# Computed determinants of antibody binding to a DUF4286 family protein

The target is a DUF4286 family protein from Acidobacteriota, and the sequence shown may be one domain of it. The binder is an antibody Fv, whose heavy and light chains carry the prefixes H: and L:. Residues without a prefix belong to the target. Numbering is sequential along each chain shown, not an antibody scheme.

Target sequence: MKFGAGALVIVHLANPTEKFWGVLESLEPVGAVFRGLSLDVFEEWMVEVARGETPSLGLATMFVPLFRIERIFLDEQVGEVESYRQRFERRTGRRLDEVLGTLAAGGPPESTPPS

Starting design: VH: EVKLEESGGGLVQPGGSMKLSCVASGFKFSSYYMNWVRQSPEKGLEWVAEIKKKSQGYGTHYAESVKGRFTISRDDSKSSVYLQMNNLRPEDTGIYYCTRQYVNYLEYWGQGTLVTVSA VL: DIVLTQSPASLAVSLGQRATISCRASESLTKGEYTFLNWFQQKPGQPPKLLIYSATDLQSGVPARFSGSGSGTDFSLNIHPMEEDDIAMYFCQQSLTYPSTFGGGTKLEIK

This is the structural model for those sequences.
Amino acid sequence: MKFGAGALVIVHLANPTEKFWGVLESLEPVGAVFRGLSLDVFEEWMVEVARGETPSLGLATMFVPLFRIERIFLDEQVGEVESYRQRFERRTGRRLDEVLGTLAAGGPPESTPPS
Amino acid sequence: EVKLEESGGGLVQPGGSMKLSCVASGFKFSSYYMNWVRQSPEKGLEWVAEIKKKSQGYGTHYAESVKGRFTISRDDSKSSVYLQMNNLRPEDTGIYYCTRQYVNYLEYWGQGTLVTVSA
Amino acid sequence: DIVLTQSPASLAVSLGQRATISCRASESLTKGEYTFLNWFQQKPGQPPKLLIYSATDLQSGVPARFSGSGSGTDFSLNIHPMEEDDIAMYFCQQSLTYPSTFGGGTKLEIK
């Protein structure tokens, strides 16, 4: 199922207009749950990842009610236009799965003592 | 036209406190990181502090030499960034610039405000 | 901290000729496609002005006679042809790691 749990998506919201990129967790008649970030900060996020710093923001889990959703796109290559995953991996030199797995696994964004 | 205007500098004794302000105009302030960078003849250009934008949780970073003494903050409704400086030392003397950061570079700089820390 | 070493400390160049300023980083500034090296110009009594970002990209409004090159640890700023308006201090800056750091500067003069 293309819009199943774990799919990478771009979510367009209306009233007000907002655009998010992230991982879809559920899609139900009442709305969607996804873990993502605003497209406004996608470039800054890629730079933080490329620097190797712990991102100042992780992906946030959010519920959006159906009446706010204008459109959900799969994050996929369309013609010559690369997907956000492709851009991320090309620009940062990092695998998206590893970066998201680190964030998802409860990795070091909390103060893990250095040793 | 992008404009950054620092204020609040002056003469202060060691151990004293001072708050610098920078008022921005000509752009959507909330869309940019802001930084303070200082300059002195002895040390040249030194990055001091960074504050990220709202969508990045207003995260902050500090140079080690000022950590615990300086606090960067911003008020997007006033298009302003601030630097609260406590327990000032003579080595904090210099011209303090506020700068607009987009992604990984410091695009525009204000005229600077002079801070002199002297007994 | 990443140390940036600029050379030369002072440079005199005839009008119309090429000026080349070097910056060497203590560790690589290139990660993936990003290069975290920028160049600034500072004239007396003025704040620094961004010239080049990401080692090679020209900032809007900067004349095409400025160009940047390099990757990894070795970088250069080139000015060709040299003009009187280019008399200034020039600084490289890295934004890969906190703290961000600057080179010691290069004073550029007309020969």

The starting design sits across two helical stretches of the target. One runs from E43 to R51 and presents acidic residues (E43, E44, E48) beside apolar ones (M46, V47, A50). The other contributes R90, R91 and T92, with E53 and G93 in nearby loops. The heavy chain mostly meets the acidic side: H:K52 forms salt bridges with E48 and E53, H:K53 forms one with E44, H:Y33 rests on E44, and H:V103 covers V47. The light chain takes the apolar and basic side: L:Y34 and L:F36 lie over V47 and its neighbours, L:E33 pairs with R90 and R91, and L:S95, L:L96 and L:Y98 hold R51.

Structures and effects alike are computed, by modelling each complex and judging its interface; nothing here is measured.

Each variant carries its mutations on the best design so far, which at the outset is the starting design.

## 1. Mutations L:K31I and L:S95E

L:K31, in CDR-L1, lies against A50. L:S95, in CDR-L3, gives R51 a hydrogen bond from its backbone. The variant replaces the first with isoleucine and the second with glutamate.

The predicted effect is strongly negative, and the starting design remains the best so far. Neither new side chain is placed with confidence. Serine is small and binds through its backbone, so the bulk of glutamate may disturb that arrangement, but the share owed to L:K31I is unknown.

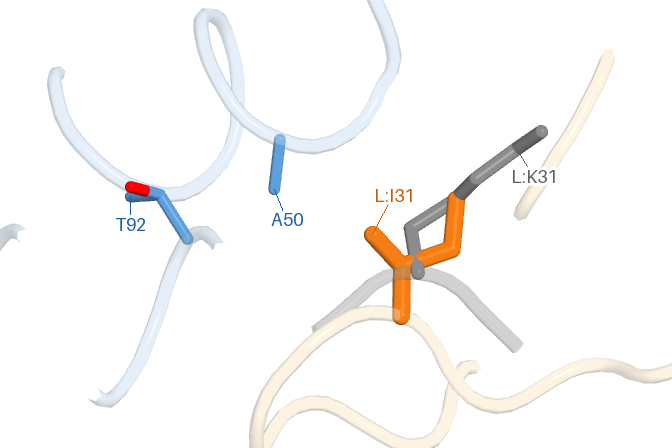
L:K31I, with the old side chain in gray, the new one in orange and target residues A50 and T92 in blue. In every panel, a dashed line is a polar contact in that particular model; a bond that most other predictions lack is treated as absent in the text.

## 2. Mutations H:Y33Q and L:F36L

H:Y33, in CDR-H1, packs against E44, while L:F36, in CDR-L1, covers V47 and R51. Glutamine replaces the tyrosine and leucine the phenylalanine.

For this variant the predicted effect is negative, so both mutations are dropped. H:Q33 hydrogen-bonds to E44, but L:L36 touches only R51 and loses V47. Contacts also disappear between H:K52 and S56, L:Y34 and T92, and L:Y98 and the side of R51. Leucine lacks the broad aromatic ring of phenylalanine, which may explain the thinner apolar contact.

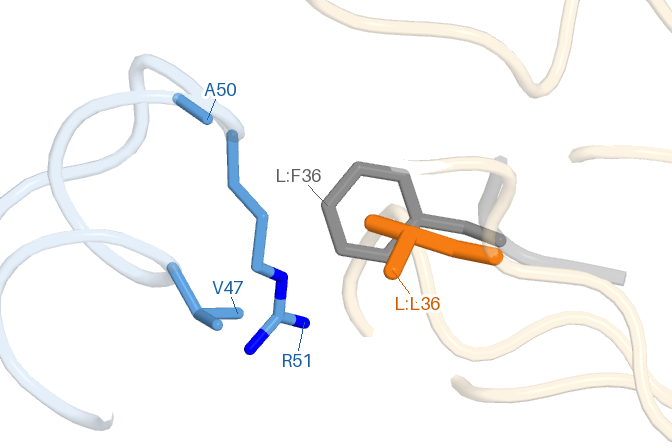
L:F36L beside target residues V47, A50 and R51.

## 3. Mutations L:K31R and L:Y34K

This variant keeps a positive charge at L:K31, the neighbour of A50, by using arginine. It also puts lysine in place of L:Y34, a CDR-L1 tyrosine that touches V47, A50, R91 and T92.

The predicted effect is again strongly negative, and the best design so far is unchanged. The model gives no dependable position for either replacement. A charged lysine is probably a poor substitute for tyrosine against V47 and A50, although L:K31R may contribute to the loss.

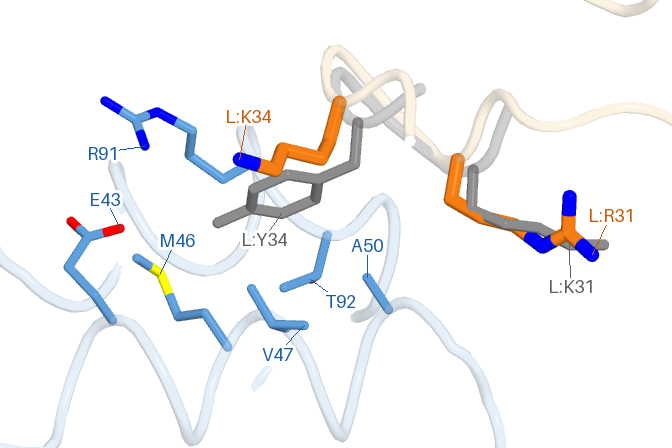
L:Y34K and L:K31R, with target residues E43, M46, V47, A50, R91 and T92.

## 4. Mutations H:G57D and L:Y98R

H:G57, in CDR-H2, has no steady contact with the target. L:Y98, in CDR-L3, hydrogen-bonds to R51 and packs against R51 and E53. The variant introduces aspartate at the first position and arginine at the second.

Here the predicted effect is neutral, and the starting design is retained. H:D57 still makes no steady contact. L:R98 forms a salt bridge with E48 but brings its positive charge close to that of R51, so attraction and repulsion may roughly cancel. Elsewhere, H:K53 gains contact with V41 and H:V103 with E43, while H:K52 leaves S56.

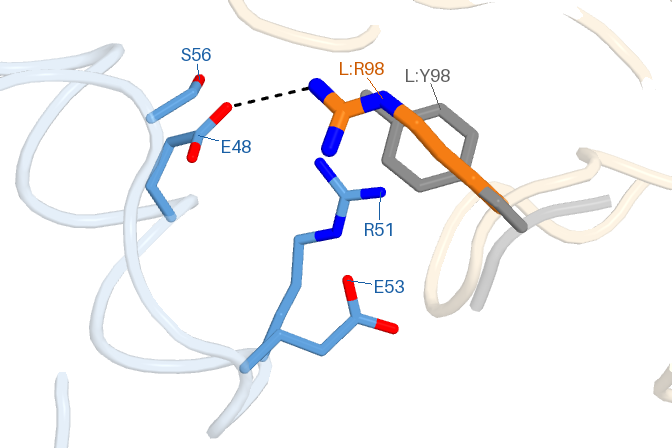
L:Y98R, with target residues E48, R51, E53 and S56.

## 5. Mutations H:Y102E and L:G32W

H:Y102 lies in CDR-H3 without a steady target contact, and L:G32, in CDR-L1, only grazes R91, T92 and G93. They become glutamate and tryptophan.

The predicted effect is strongly negative; neither change is kept. Both new side chains are left without a trustworthy placement. Tryptophan is far larger than glycine and may crowd the loop where it passes the target, but the variant does not separate this from the added negative charge at H:Y102E.

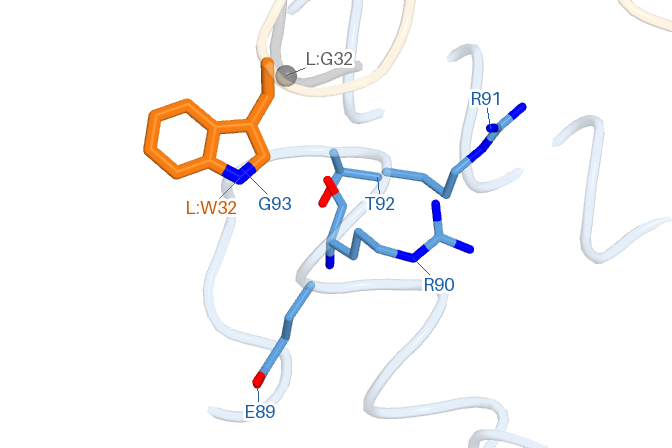
L:G32W near target residues E89, R90, R91, T92 and G93.

## 6. Mutations H:K53I and L:F36Q

H:K53, in CDR-H2, forms a salt bridge with E44, and L:F36 packs against V47 and R51. This variant makes the lysine an isoleucine and the phenylalanine a glutamine.

A strongly negative predicted effect follows, and the best design so far stands. The new contacts cannot be read with confidence. Isoleucine has no charge with which to answer E44, and glutamine is a polar replacement for an apolar ring; either could plausibly account for the loss.

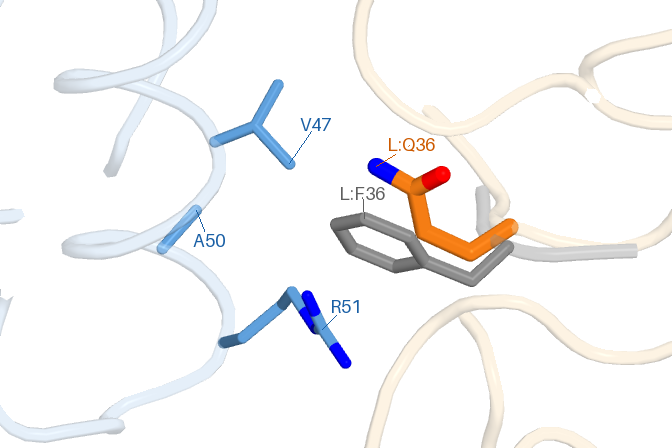
L:F36Q laid onto the earlier design's pose, with target residues V47, A50 and R51.

## 7. Mutations L:Y34R and L:S95R

Both mutations introduce arginine. L:Y34 spans V47, A50, R91 and T92, and L:S95 holds R51 through its backbone.

The predicted effect is strongly negative, and both arginines are discarded. Neither settles into a reliable position. Each adds positive charge in a region that already contains R51 or R91, so repulsion is a likely contributor, though the two sites cannot be judged separately.

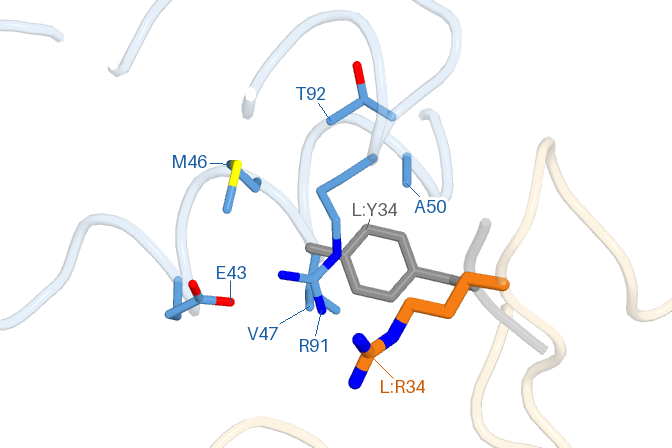
L:Y34R laid onto the earlier design's pose, with target residues E43, M46, V47, A50, R91 and T92.

## 8. Mutations L:S95Y and L:L96V

These neighbours in CDR-L3 both offer R51 a backbone hydrogen bond, and L:L96 also packs its side chain against that arginine. Tyrosine replaces the serine and valine the leucine.

The variant has a negative predicted effect and is not adopted. No firm contacts can be assigned to either new residue. Tyrosine is much bulkier than serine and may unsettle the loop, while valine is shorter than leucine; the result does not show which matters more.

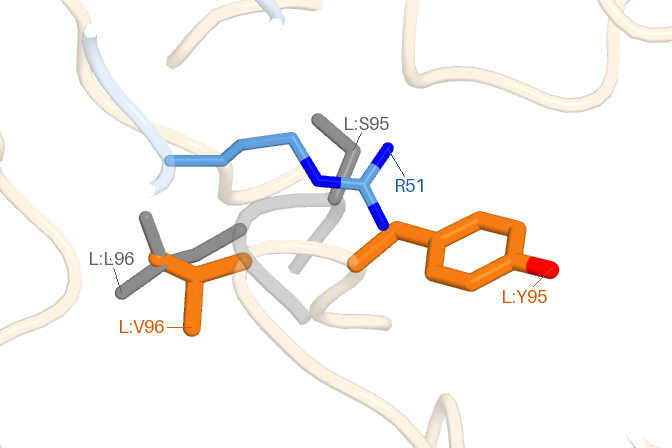
L:L96V and L:S95Y beside target residue R51.

## 9. Mutations H:K52L and L:Y98Q

H:K52, in CDR-H2, pairs with E48 and E53 and rests against S56. L:Y98 hydrogen-bonds to R51 and packs against R51 and E53. The mutations install leucine and glutamine.

The predicted effect is negative, which leaves the starting design in place. The replacements are not confidently positioned. Leucine cannot form the salt bridges available to lysine, a probable cost beside two glutamates, but the loss of the L:Y98 ring may also count.

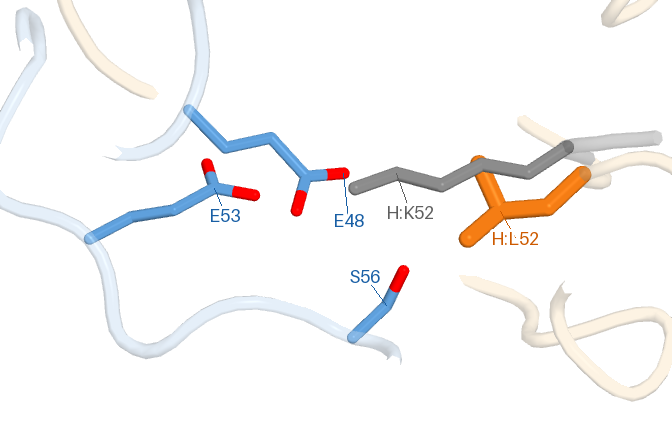
H:K52L laid onto the earlier design's pose, with target residues E48, E53 and S56.

## 10. Mutations H:K52Y and L:G32T

H:K52, the partner of E48 and E53, now becomes tyrosine. L:G32, which lies lightly beside R91, T92 and G93, becomes threonine.

The predicted effect is strongly negative, and the best design so far does not change. Both new side chains remain uncertain in the model. Tyrosine, like leucine, lacks the positive charge of lysine, which is consistent with a need for charge here; the added bulk at L:G32 keeps the inference tentative.

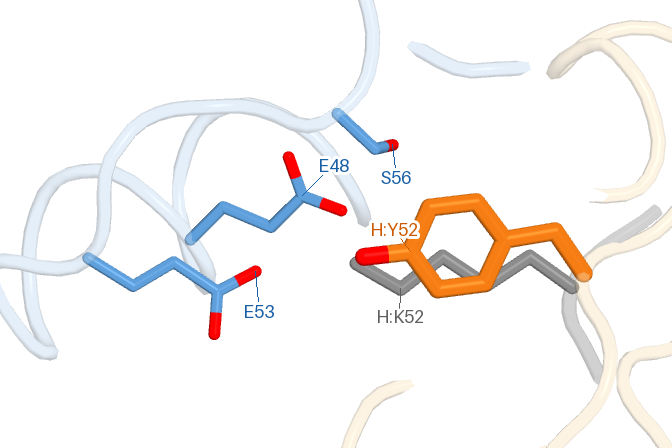
H:K52Y laid onto the earlier design's pose, with target residues E48, E53 and S56.

## 11. Mutations L:Y34L and L:L96H

Leucine replaces L:Y34, which contacts V47, A50, R91 and T92. Histidine replaces L:L96, which packs against R51 and hydrogen-bonds to it through the backbone.

Again the predicted effect is strongly negative, so neither mutation goes forward. The model does not resolve how the new residues meet the target. Leucine is apolar and would seem compatible with V47 and A50, so the contacts do not explain the result, and the paired histidine prevents a verdict on leucine alone.

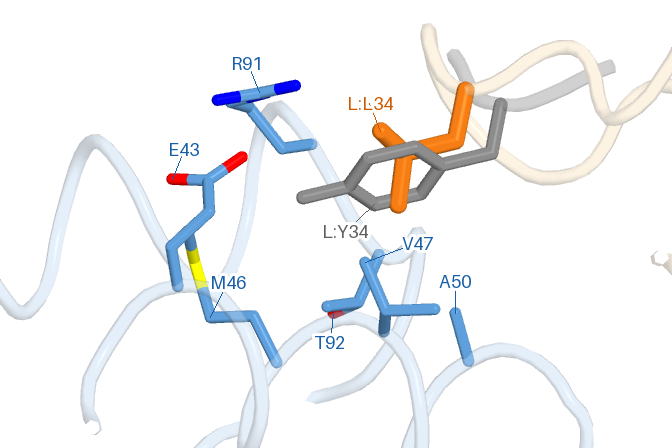
L:Y34L, with target residues E43, M46, V47, A50, R91 and T92.

## 12. Mutations L:E33Y and L:Y98F

L:E33, in CDR-L1, packs against R90 and R91, forms salt bridges with both, and shares a backbone-to-backbone hydrogen bond with R91. It becomes tyrosine. L:Y98, which contacts R51 and E53, becomes phenylalanine.

The predicted effect is negative, and the starting design is kept. Neither aromatic replacement has a confident placement. Removing the negative charge of glutamate beside two arginines is a likely cost, although L:Y98F also removes a hydroxyl group near R51.

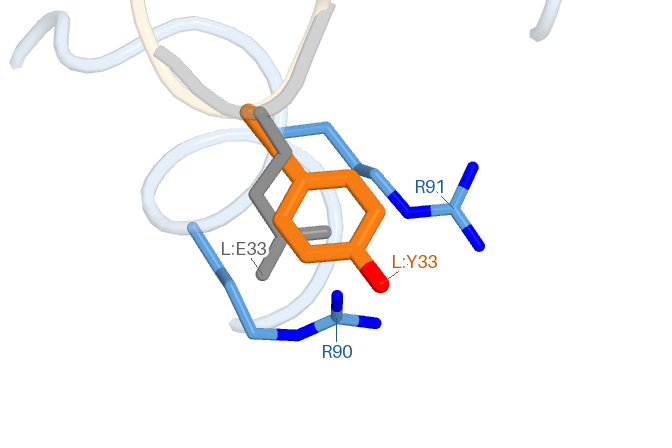
L:E33Y, with target residues R90 and R91.

## 13. Mutations H:G57L and L:G32Q

Two glycines change together. H:G57 has no steady target contact, and L:G32 has only slight contact with R91, T92 and G93. Their replacements are leucine and glutamine.

This variant shows a negative predicted effect and is set aside. The new side chains are not reliably located. Both are larger than glycine, and added bulk may disturb either loop, but the contacts do not identify the more damaging site.

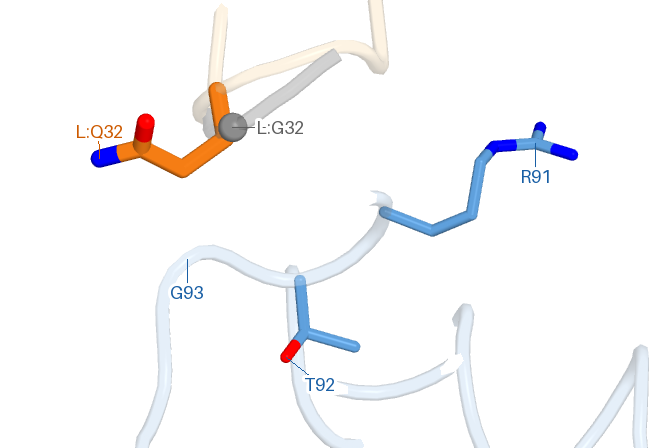
L:G32Q near target residues R91, T92 and G93.

## 14. Mutations L:G32W and L:F36I

Tryptophan returns at L:G32, the glycine beside R91, T92 and G93, now accompanied by isoleucine at L:F36, which packs against V47 and R51.

The predicted effect is strongly negative, and the best design so far holds. The model cannot place either residue convincingly. Isoleucine is apolar but lacks the aromatic ring of phenylalanine, so lost coverage is one possible cause; crowding by tryptophan is another.

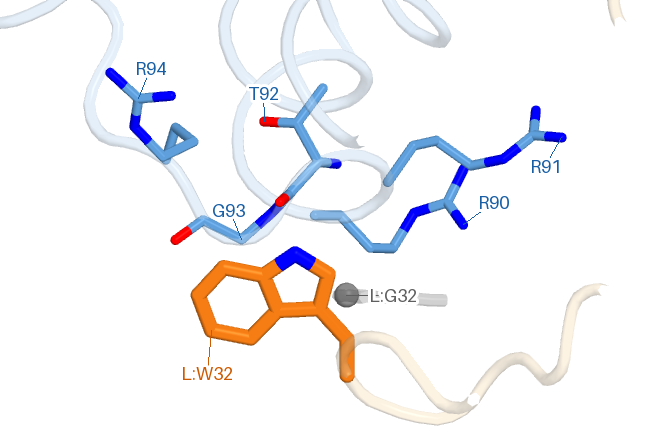
L:G32W laid onto the earlier design's pose, with target residues R90, R91, T92, G93 and R94.

## 15. Mutations L:E33L and L:Y34D

Adjacent CDR-L1 residues change here. L:E33, the salt-bridge partner of R90 and R91, becomes leucine, and L:Y34, which covers V47 and A50 and reaches R91 and T92, becomes aspartate.

The predicted effect is strongly negative; both mutations are rejected. No new contact is confidently defined. The variant removes a negative charge facing the arginines and places one against an apolar patch, a plausible double cost that cannot be divided between the positions.

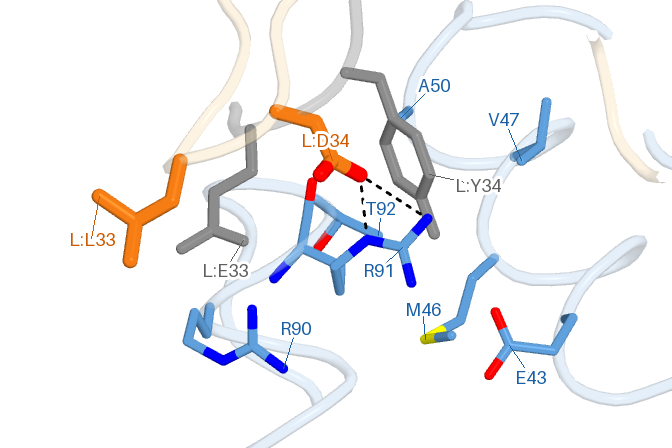
L:Y34D and L:E33L, with target residues E43, M46, V47, A50, R90, R91 and T92.

## 16. Mutations H:V103L and L:Y34M

H:V103, in CDR-H3, packs against V47. L:Y34 touches V47, A50, R91 and T92. Leucine replaces the valine and methionine the tyrosine.

The predicted effect is positive, and this variant becomes the best design so far, with both mutations carried forward. H:L103 now contacts E43 and E44 as well as V47, and L:M34 meets M46, V47 and R91. H:Q56 gains a hydrogen bond to E48, and L:F36 shifts from V47 to A50. In exchange, L:K31 leaves A50 and L:E33 loses its salt bridge with R91. The larger leucine and the apolar methionine may suit the patch around V47, but their contributions are not separated.

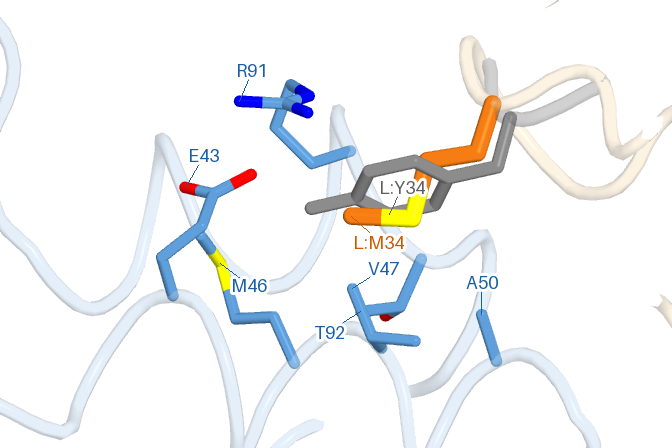
L:Y34M, with target residues E43, M46, V47, A50, R91 and T92.

## 17. Mutations H:Q56K and H:N104D

In the updated design, H:Q56, in CDR-H2, hydrogen-bonds to E48 and packs against S56 and L57. H:N104, in CDR-H3, lies against V47. They become lysine and aspartate.

The predicted effect is positive, and both mutations join the best design so far. H:K56 forms salt bridges with E44 and E48, while H:D104 packs against R51. L:K31 regains A50. Some contacts are given up: the salt bridge from H:K52 to E48 and the hydrogen bonds from L:L96 and L:Y98 to R51. Opposite charges now face each other at both mutated sites, which probably favors the change, though neither mutation is tested alone.

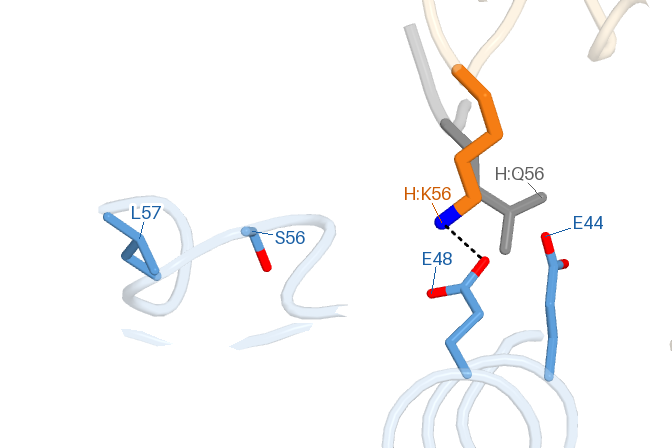
H:Q56K, with target residues E44, E48, S56 and L57.

## The final design and what the target favors

The overall best design is the variant from section 17. It combines H:V103L, L:Y34M, H:Q56K and H:N104D, and its predicted effect relative to the starting design is strongly positive. Confidence in its modelled interface is moderate.

Final design: VH: EVKLEESGGGLVQPGGSMKLSCVASGFKFSSYYMNWVRQSPEKGLEWVAEIKKKSKGYGTHYAESVKGRFTISRDDSKSSVYLQMNNLRPEDTGIYYCTRQYLDYLEYWGQGTLVTVSA VL: DIVLTQSPASLAVSLGQRATISCRASESLTKGEMTFLNWFQQKPGQPPKLLIYSATDLQSGVPARFSGSGSGTDFSLNIHPMEEDDIAMYFCQQSLTYPSTFGGGTKLEIK

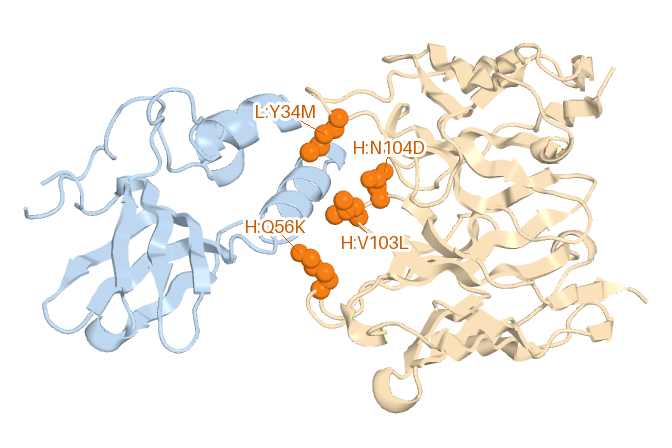
The whole final complex, with the target in pale blue, the binder in pale orange and the side chains that differ from the start as orange spheres.

The predictions favor a binder that matches the target's charges around an apolar centre. Against E44, E48 and E53, they favor lysines in CDR-H2. H:K52 pairs with E53, H:K53 with E44, and H:K56 with E44 and E48. Uncharged replacements at H:K52 and H:K53 are best avoided, although each was tested only alongside another mutation.

Around M46, V47 and A50, apolar side chains look most suitable. H:L103 and L:M34 are present in the improved designs, and L:F36 appears better left as phenylalanine than changed to leucine, isoleucine or glutamine. Charged residues at L:Y34 coincide with strongly negative effects. Leucine there also fails, but together with L:L96H, so it is not excluded.

The basic side calls for acidic or compact partners. L:E33 keeps its salt bridge with R90 and its backbone link to R91, and both uncharged replacements coincide with losses. H:D104 offers a negative charge near R51. L:S95 is best kept small, since its backbone makes the contact, and L:L96 is best retained as a modest apolar contact with R51.

L:G32 should probably remain glycine: every larger residue tried there accompanies a negative effect, never in isolation. L:Y98 is less clear, because arginine is neutral in its pairing while glutamine and phenylalanine occur in losing ones. These preferences are guides for further design, and whether any of these antibodies binds remains unknown.